# Reading the interface of a ThiS minibinder

The target is the thiamine biosynthesis protein ThiS from Verrucomicrobiota.

Target sequence: MNISLNDEPHEIAEGMKLKDFLVKLDLDDFNGWAIAINENVIPRDTFHAVVLHEGDKLLLIQATQGG

Starting minibinder: DVITVPVEELSEAARRSIREIERLGFDATVEVIPRPGEGSTTFILTAVRRSKPSEILIFTMSYRSEDMSERRIKLALAVAIAAPLDLIELEYGQ

Structure prediction before any mutation:
Amino acid sequence: MNISLNDEPHEIAEGMKLKDFLVKLDLDDFNGWAIAINENVIPRDTFHAVVLHEGDKLLLIQATQGG
Amino acid sequence: DVITVPVEELSEAARRSIREIERLGFDATVEVIPRPGEGSTTFILTAVRRSKPSEILIFTMSYRSEDMSERRIKLALAVAIAAPLDLIELEYGQ
Repeated sequence: MNISLNDEPHEIAEGMKLKDFLVKLDLDDFNGWAIAINENVIPRDTFHAVVLHEGDKLLLIQATQGG
Repeated sequence: DVITVPVEELSEAARRSIREIERLGFDATVEVIPRPGEGSTTFILTAVRRSKPSEILIFTMSYRSEDMSERRIKLALAVAIAAPLDLIELEYGQ
């Protein structure tokens, strides 16, 4: 199935969970990351329950400390 | 240009995140730096600890998109603020 991450297309396995997708991107530690799916901000404590669907539009933003 | 965003102009989601940062003992300000020539926007959250004002946390978030509409920037800002809240809660909320 096809999704977008920060406006770039990704092809992933059908029914992939958000957490598994993030691990595939080598994000073992989600501290300091924020995610929205289809313009809805996803609370960090719900990441484990989110399942991705065809056409989902993900925004993934990292905060870096120290300007 | 750096634009300081008043709290009343933030989305409800962004305001909730700001309130949580304040509950953790910080005074937070949000700045937006549009970079239209680069197709990006930078958000800066500065958190000053009320009990120790010399302790200043500065968080930088960057969002790349050619959509520079107010609606899209407001969405991106609301998403972006959740990240520094997470970091502050991890360090100071335990």

All structures and binding outcomes here are computed predictions, not laboratory measurements.

## 1. M61I, A76V and A80L

The binder's strand residue Met61 lies against target Ile61 and Ala63. On its second helix, Ala80 contacts target Ile61 and Ala76 grazes it. What happens when all three become branched hydrophobic residues?

Prediction: This candidate greatly destabilizes the complex in the model, and the starting design remains the running best. No reliable binding arrangement emerges. Crowding around target Ile61 is plausible, but no single mutation can be blamed.

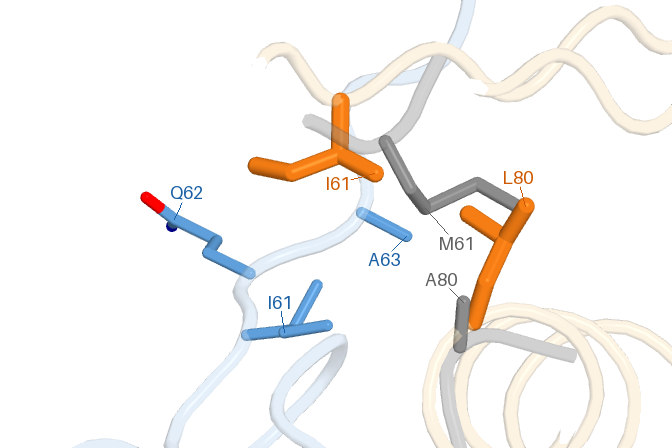
M61I and A80L near target Ile61, Gln62 and Ala63, with old side chains gray, new ones orange and target residues blue. Dashes in these pictures mark polar contacts in a single prediction; the text goes by what most predictions agree on, which may be fewer bonds.

## 2. L57P

Binder Leu57, in a loop, just brushes target Gln65. What does a proline do here?

Prediction: Stability is predicted to stay about the same, and the mutation is not kept. Pro57 also brushes Gln65, while binder Leu87 gains contact with target Ala63. This peripheral loop apparently accommodates proline's restricted backbone.

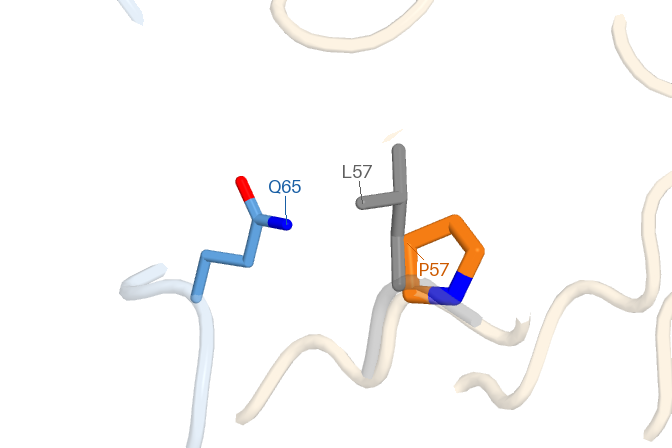
L57P beside target Gln65.

## 3. I58T

Binder Ile58, on the third strand, forms a backbone-to-backbone hydrogen bond with target Gly66. How does the more polar threonine compare?

Prediction: No appreciable change in stability is expected, so Ile58 stays. Thr58 makes the same bond, which uses no side-chain atoms and probably explains the tolerance.

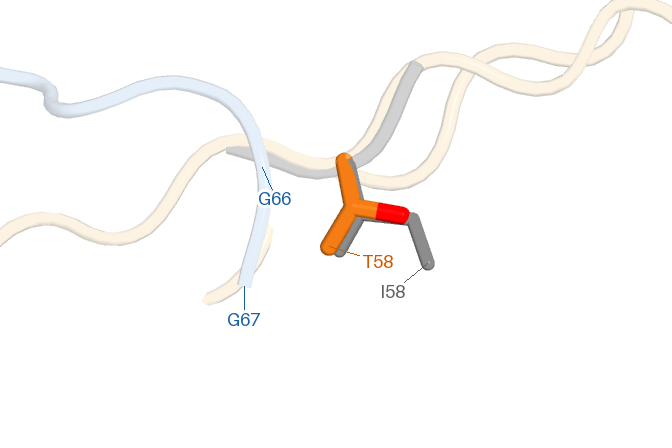
I58T near target Gly66 and Gly67.

## 4. R71H

Arg71, on the binder's second helix, forms a salt bridge with target Glu39. What follows from substituting histidine?

Prediction: The complex is predicted to be about as stable as before, and Arg71 is retained. The shorter, mostly neutral histidine hardly reaches Glu39, suggesting that this salt bridge contributes little.

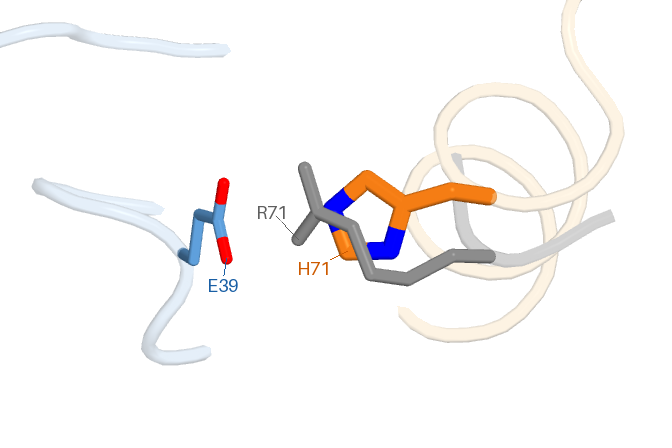
R71H opposite target Glu39.

## 5. F59Y, R64Y and R72F

On the binder's strand, Phe59 rests against target Gln65 and Arg64 skims Asp7. Helical Arg72 forms a salt bridge with Asp7 and contacts target Leu59. How does a candidate with new aromatic residues at all three fare?

Prediction: It is predicted to destabilize the complex and is set aside. Its placement on the target is too uncertain to assign contacts. Removing positive charge near Asp7 may matter, but the mutations' effects cannot be separated.

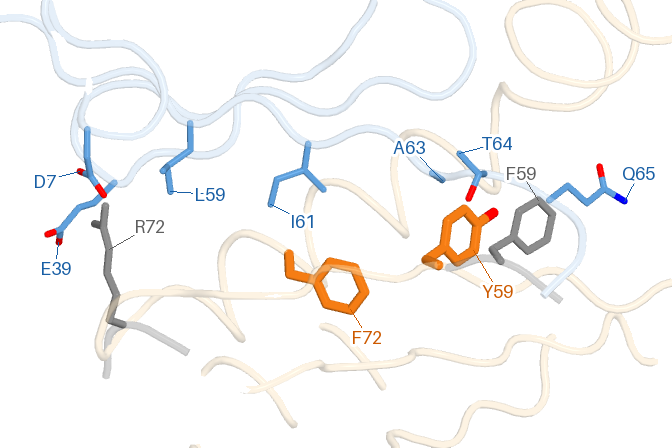
F59Y and R72F, overlaid on the earlier design's pose, with target residues including Asp7, Leu59 and Gln65.

## 6. L57F, A78S and L87S

Binder Leu57 lightly touches target Gln65. On the second helix, Ala78 lightly touches target Val41 and Leu87 lies against Asn31 and Gly32. What do phenylalanine at the first position and serine at the other two bring?

Prediction: Together they are predicted to destabilize the complex, leaving the running best unchanged. Phe57 and Ser78 make only glancing contacts, and Ser87 has no lasting one. Binder Ala83 loses target Ala63, and binder Asp86 loses its bonds to target Gly32 and Arg44. Shrinking Leu87 may loosen this end of the helix, though it is not tested alone.

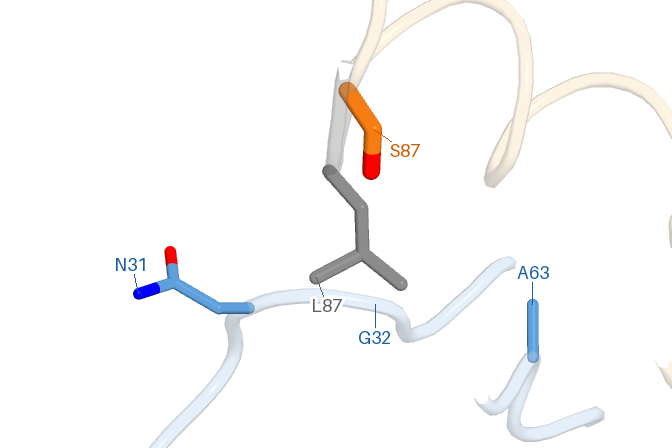
L87S near target Asn31, Gly32 and Ala63.

## 7. A83V

Ala83, on the binder's second helix, sits against target Gly32, Trp33 and Ala63. What is the effect of valine?

Prediction: Valine is expected to destabilize the complex, so Ala83 stays. Val83 contacts Trp33, Ala34 and Ala63, but binder Asp86 loses its hydrogen bond to Gly32, Leu87 leaves Gly32, and Leu90 leaves target Asn31. The extra bulk probably disturbs how the helix sits on this loop.

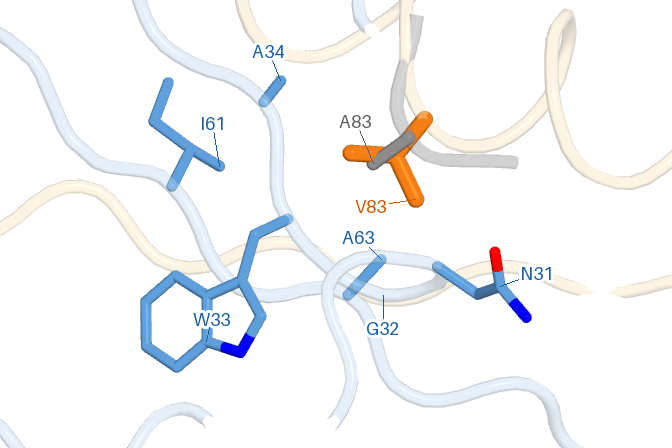
A83V among target residues including Gly32, Trp33, Ala34 and Ala63.

## 8. F59S

The ring of binder Phe59 lies against target Gln65. What happens with serine in its place?

Prediction: This mutation alone is predicted to destabilize the complex severely and is discarded. The model finds no dependable docking position. The ring may both cover Gln65 and support the binder's own strand, roles a small polar side chain could hardly fill.

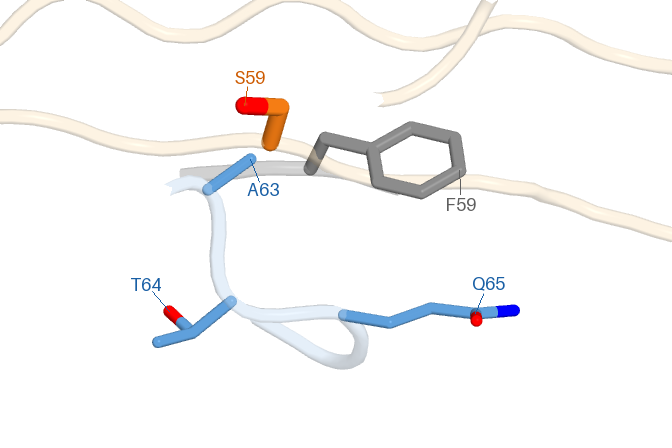
F59S, overlaid on the earlier design's pose, near target Ala63, Thr64 and Gln65.

## 9. F59M, Y63H and V79N

Binder Phe59 contacts target Gln65, and Tyr63, on the same strand, contacts target Leu59 and Ile61. Helical Val79 meets target Ala34, Ile35, Ala36, Val41 and Ile61. How do methionine, histidine and asparagine, respectively, compare?

Prediction: The combination is predicted to destabilize the complex greatly, and none of it is kept. No trustworthy arrangement is obtained. Burying asparagine's amide in a hydrophobic patch would probably be costly, but losing the Phe59 ring is another possible cause.

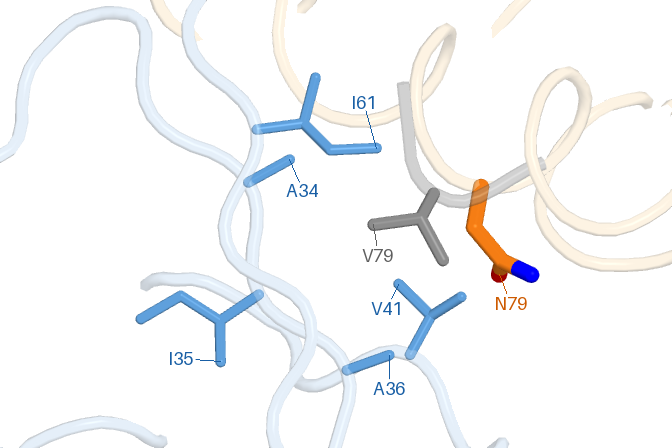
V79N, overlaid on the earlier design's pose, with target Ala34, Ile35, Ala36, Val41 and Ile61.

## 10. D86S

Asp86, on the binder's second helix, hydrogen-bonds to the backbone of target Gly32 and forms a salt bridge with Arg44. What does serine change?

Prediction: D86S is predicted to stabilize the complex, and this candidate becomes the running best. Ser86 keeps the Gly32 bond but gives up Arg44. A small neutral group may make that bond without the cost of stripping water from a carboxylate.

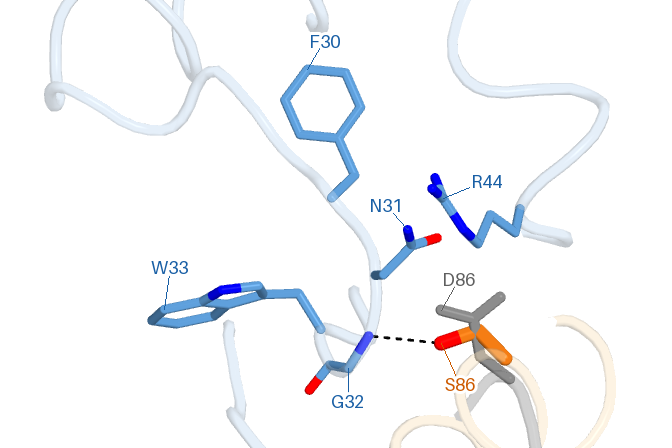
D86S near target residues including Gly32, Trp33 and Arg44.

## 11. D27N

Asp27, on the binder's first strand, has no persistent contact with the target. Does neutralizing it matter?

Prediction: Computed stability is essentially unchanged, and Asp27 stays. Asn27 makes no lasting contact either, consistent with a position away from the interface.

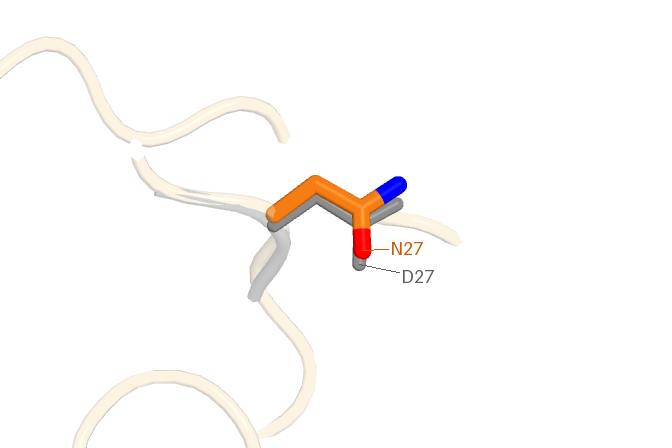
D27N, with no target residue close enough to be drawn.

## 12. I58W, A83V and L90N

In the running best, Ile58 bonds through its backbone to target Gly66, Ala83 contacts target Trp33 and Ala63, and helical Leu90 grazes target Asn31. What results from tryptophan, valine and asparagine, respectively?

Prediction: These mutations are predicted to destabilize the complex and are dropped. Trp58 keeps the bond and leans on Gly66, Val83 adds target Gly32 and Ala34, and Asn90 loses touch. Binder Ser62 gains a backbone bond with target Gln62, but binder Met61 loses target Ile61, and binder Asp67 approaches the like-charged target Asp7. Val83 is a suspect, given its predicted effect alone.

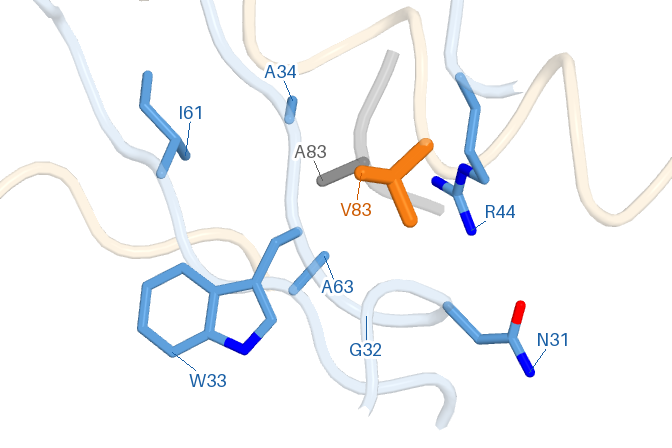
A83V with target residues including Gly32, Trp33, Ala34 and Ala63.

## 13. L57P, P84A and L90R

Binder Leu57 skims target Gln65. On the second helix, Pro84 rests on target Ala63 and Leu90 skims Asn31. How do proline, alanine and arginine, respectively, perform?

Prediction: The model has this candidate stabilizing the complex, so all three mutations join D86S in the running best. Arg90 forms a salt bridge with target Asp29 and lies against Asn31. Pro57 and Ala84 touch the target only lightly, while binder Leu87 gains target Ala63 and Thr64. L57P alone made little difference earlier, so the added charge pair or a more regular helix without Pro84 may be responsible.

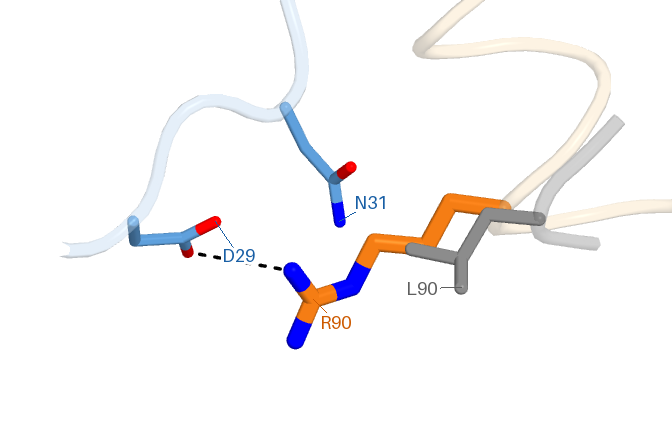
L90R beside target Asp29 and Asn31.

## 14. A76Q

Ala76, on the binder's second helix, only just reaches target Leu59 and Ile61. What does the longer glutamine do?

Prediction: Destabilization of the complex is expected, and Ala76 is retained. Gln76 presses on Leu59, while the binder's strand loses its backbone-to-backbone bonds with target Gly66 and Thr64, and binder Met61 loses target Ile61. The larger side chain probably shifts the binder enough to disrupt strand pairing.

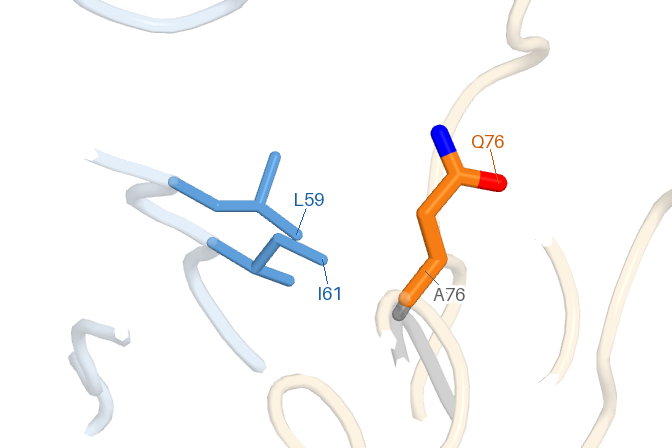
A76Q near target Leu59 and Ile61.

## 15. I58V

Binder Ile58 still pairs with the backbone of target Gly66. What happens when it is shortened to valine?

Prediction: The candidate matches the running best in modelled stability and is not adopted. Val58 preserves the bond, so the missing methyl group appears unimportant.

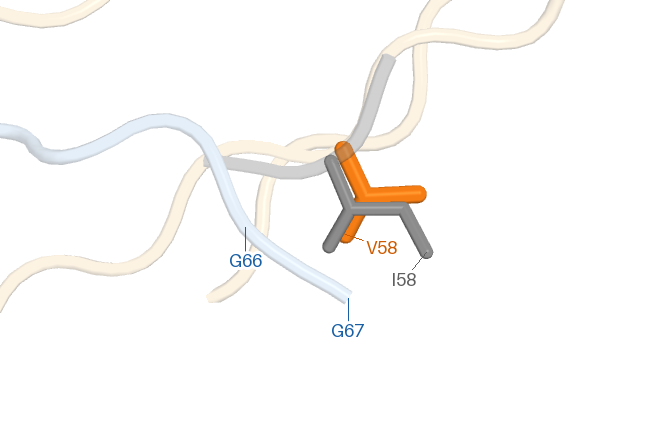
I58V near target Gly66 and Gly67.

## 16. Y63D

Binder Tyr63 lies against target Leu59 and Ile61. How does a small, charged aspartate compare?

Prediction: Aspartate is predicted to stabilize the complex, and Y63D enters the running best. Asp63 only grazes those residues, and binder Ala80 loses contact with target Ile61. The contacts do not explain the gain.

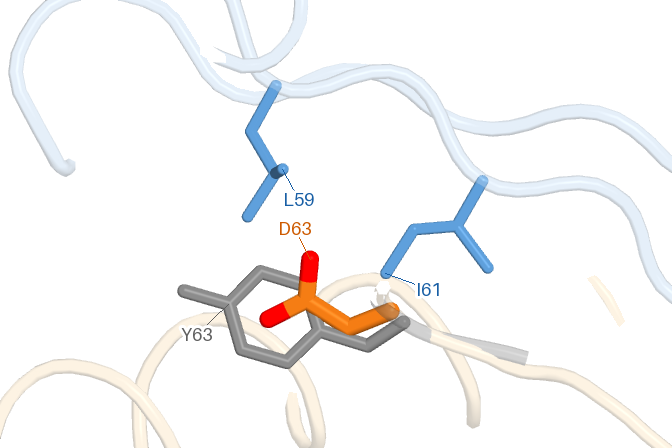
Y63D near target Leu59 and Ile61.

## 17. I58T

With Asp63 now in place, binder Ile58 remains bonded to target Gly66. What does threonine do in this setting?

Prediction: Again, stability is expected to change little, and Ile58 stays. Thr58 keeps the backbone bond, which seems to be this position's main role.

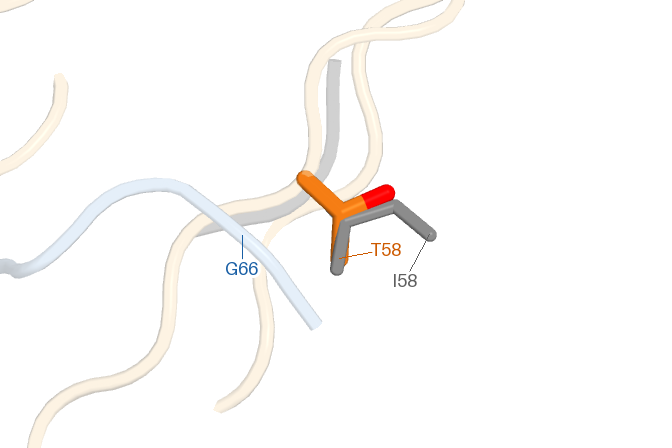
I58T beside target Gly66.

## 18. E91Q

Glu91, near the end of the binder's second helix, brushes target Gln65. What follows from removing its charge?

Prediction: The computed effect is negligible, and Glu91 is retained. Gln91 makes the same faint contact, suggesting that charge matters little here.

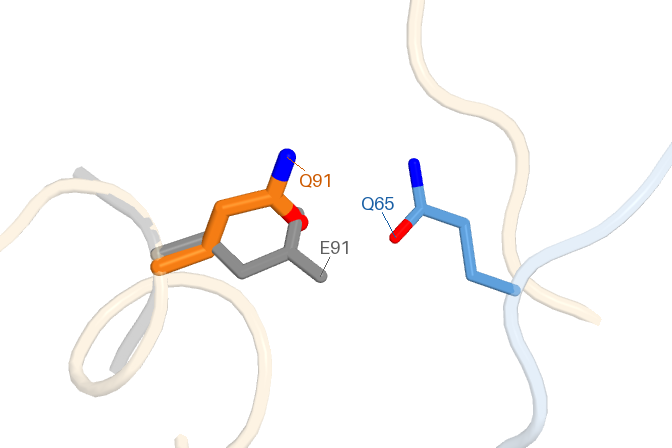
E91Q beside target Gln65.

## The final design

The best design overall is candidate 16, carrying L57P, Y63D, P84A, D86S and L90R. It is predicted to form a far more stable complex than the starting design, with a confidently modelled interface.

Final sequence: DVITVPVEELSEAARRSIREIERLGFDATVEVIPRPGEGSTTFILTAVRRSKPSEIPIFTMSDRSEDMSERRIKLALAVAIAAALSLIEREYGQ

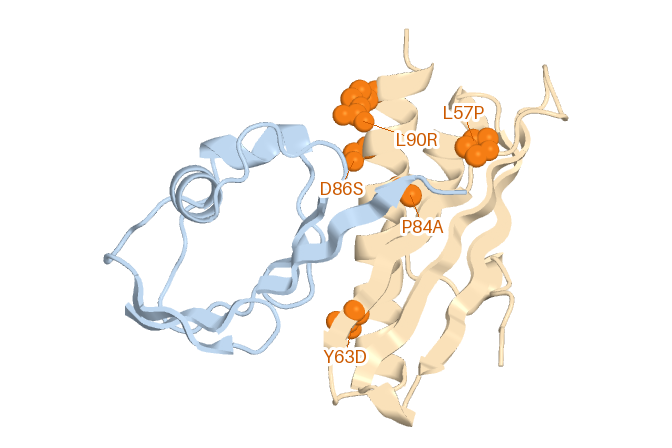
The whole final complex, with the target pale blue, the binder pale orange and side chains that differ from the start as orange spheres.

## What this target wants from a binder

The predictions favor a strand whose backbone pairs with target Thr64 and Gly66, through binder positions 60 and 58. Isoleucine, valine and threonine all suit position 58. Phe59 covers target Gln65 and should not shrink to serine, while Met61 lies on target Ile61 and Ala63. Position 63 does better with aspartate than tyrosine, for unclear reasons.

Alongside the strand, the models favor a close-fitting helix. Binder Leu75 contacts target Leu59, Val79 meets target Ala34, Ile35 and Ile61, and Leu87 covers target Gly32, Ala63 and Thr64. These hydrophobic residues are worth keeping, although none was mutated alone. Alanine is favored at 76 and 83, where added bulk appears to cost hydrogen bonds elsewhere.

At the polar edges, the predictions favor serine at binder position 86, bonded to the backbone of target Gly32. Ala84 and Arg90 are supported only in combination, and in the final model Arg90 contacts target Asn31 without the Asp29 salt bridge. Binder Ser65 and Arg72 engage target Asp7, while Arg71's bridge to target Glu39 appears dispensable. Above all, the predictions favor preserving strand pairing and helix fit, and avoiding extra contacts that come at their expense.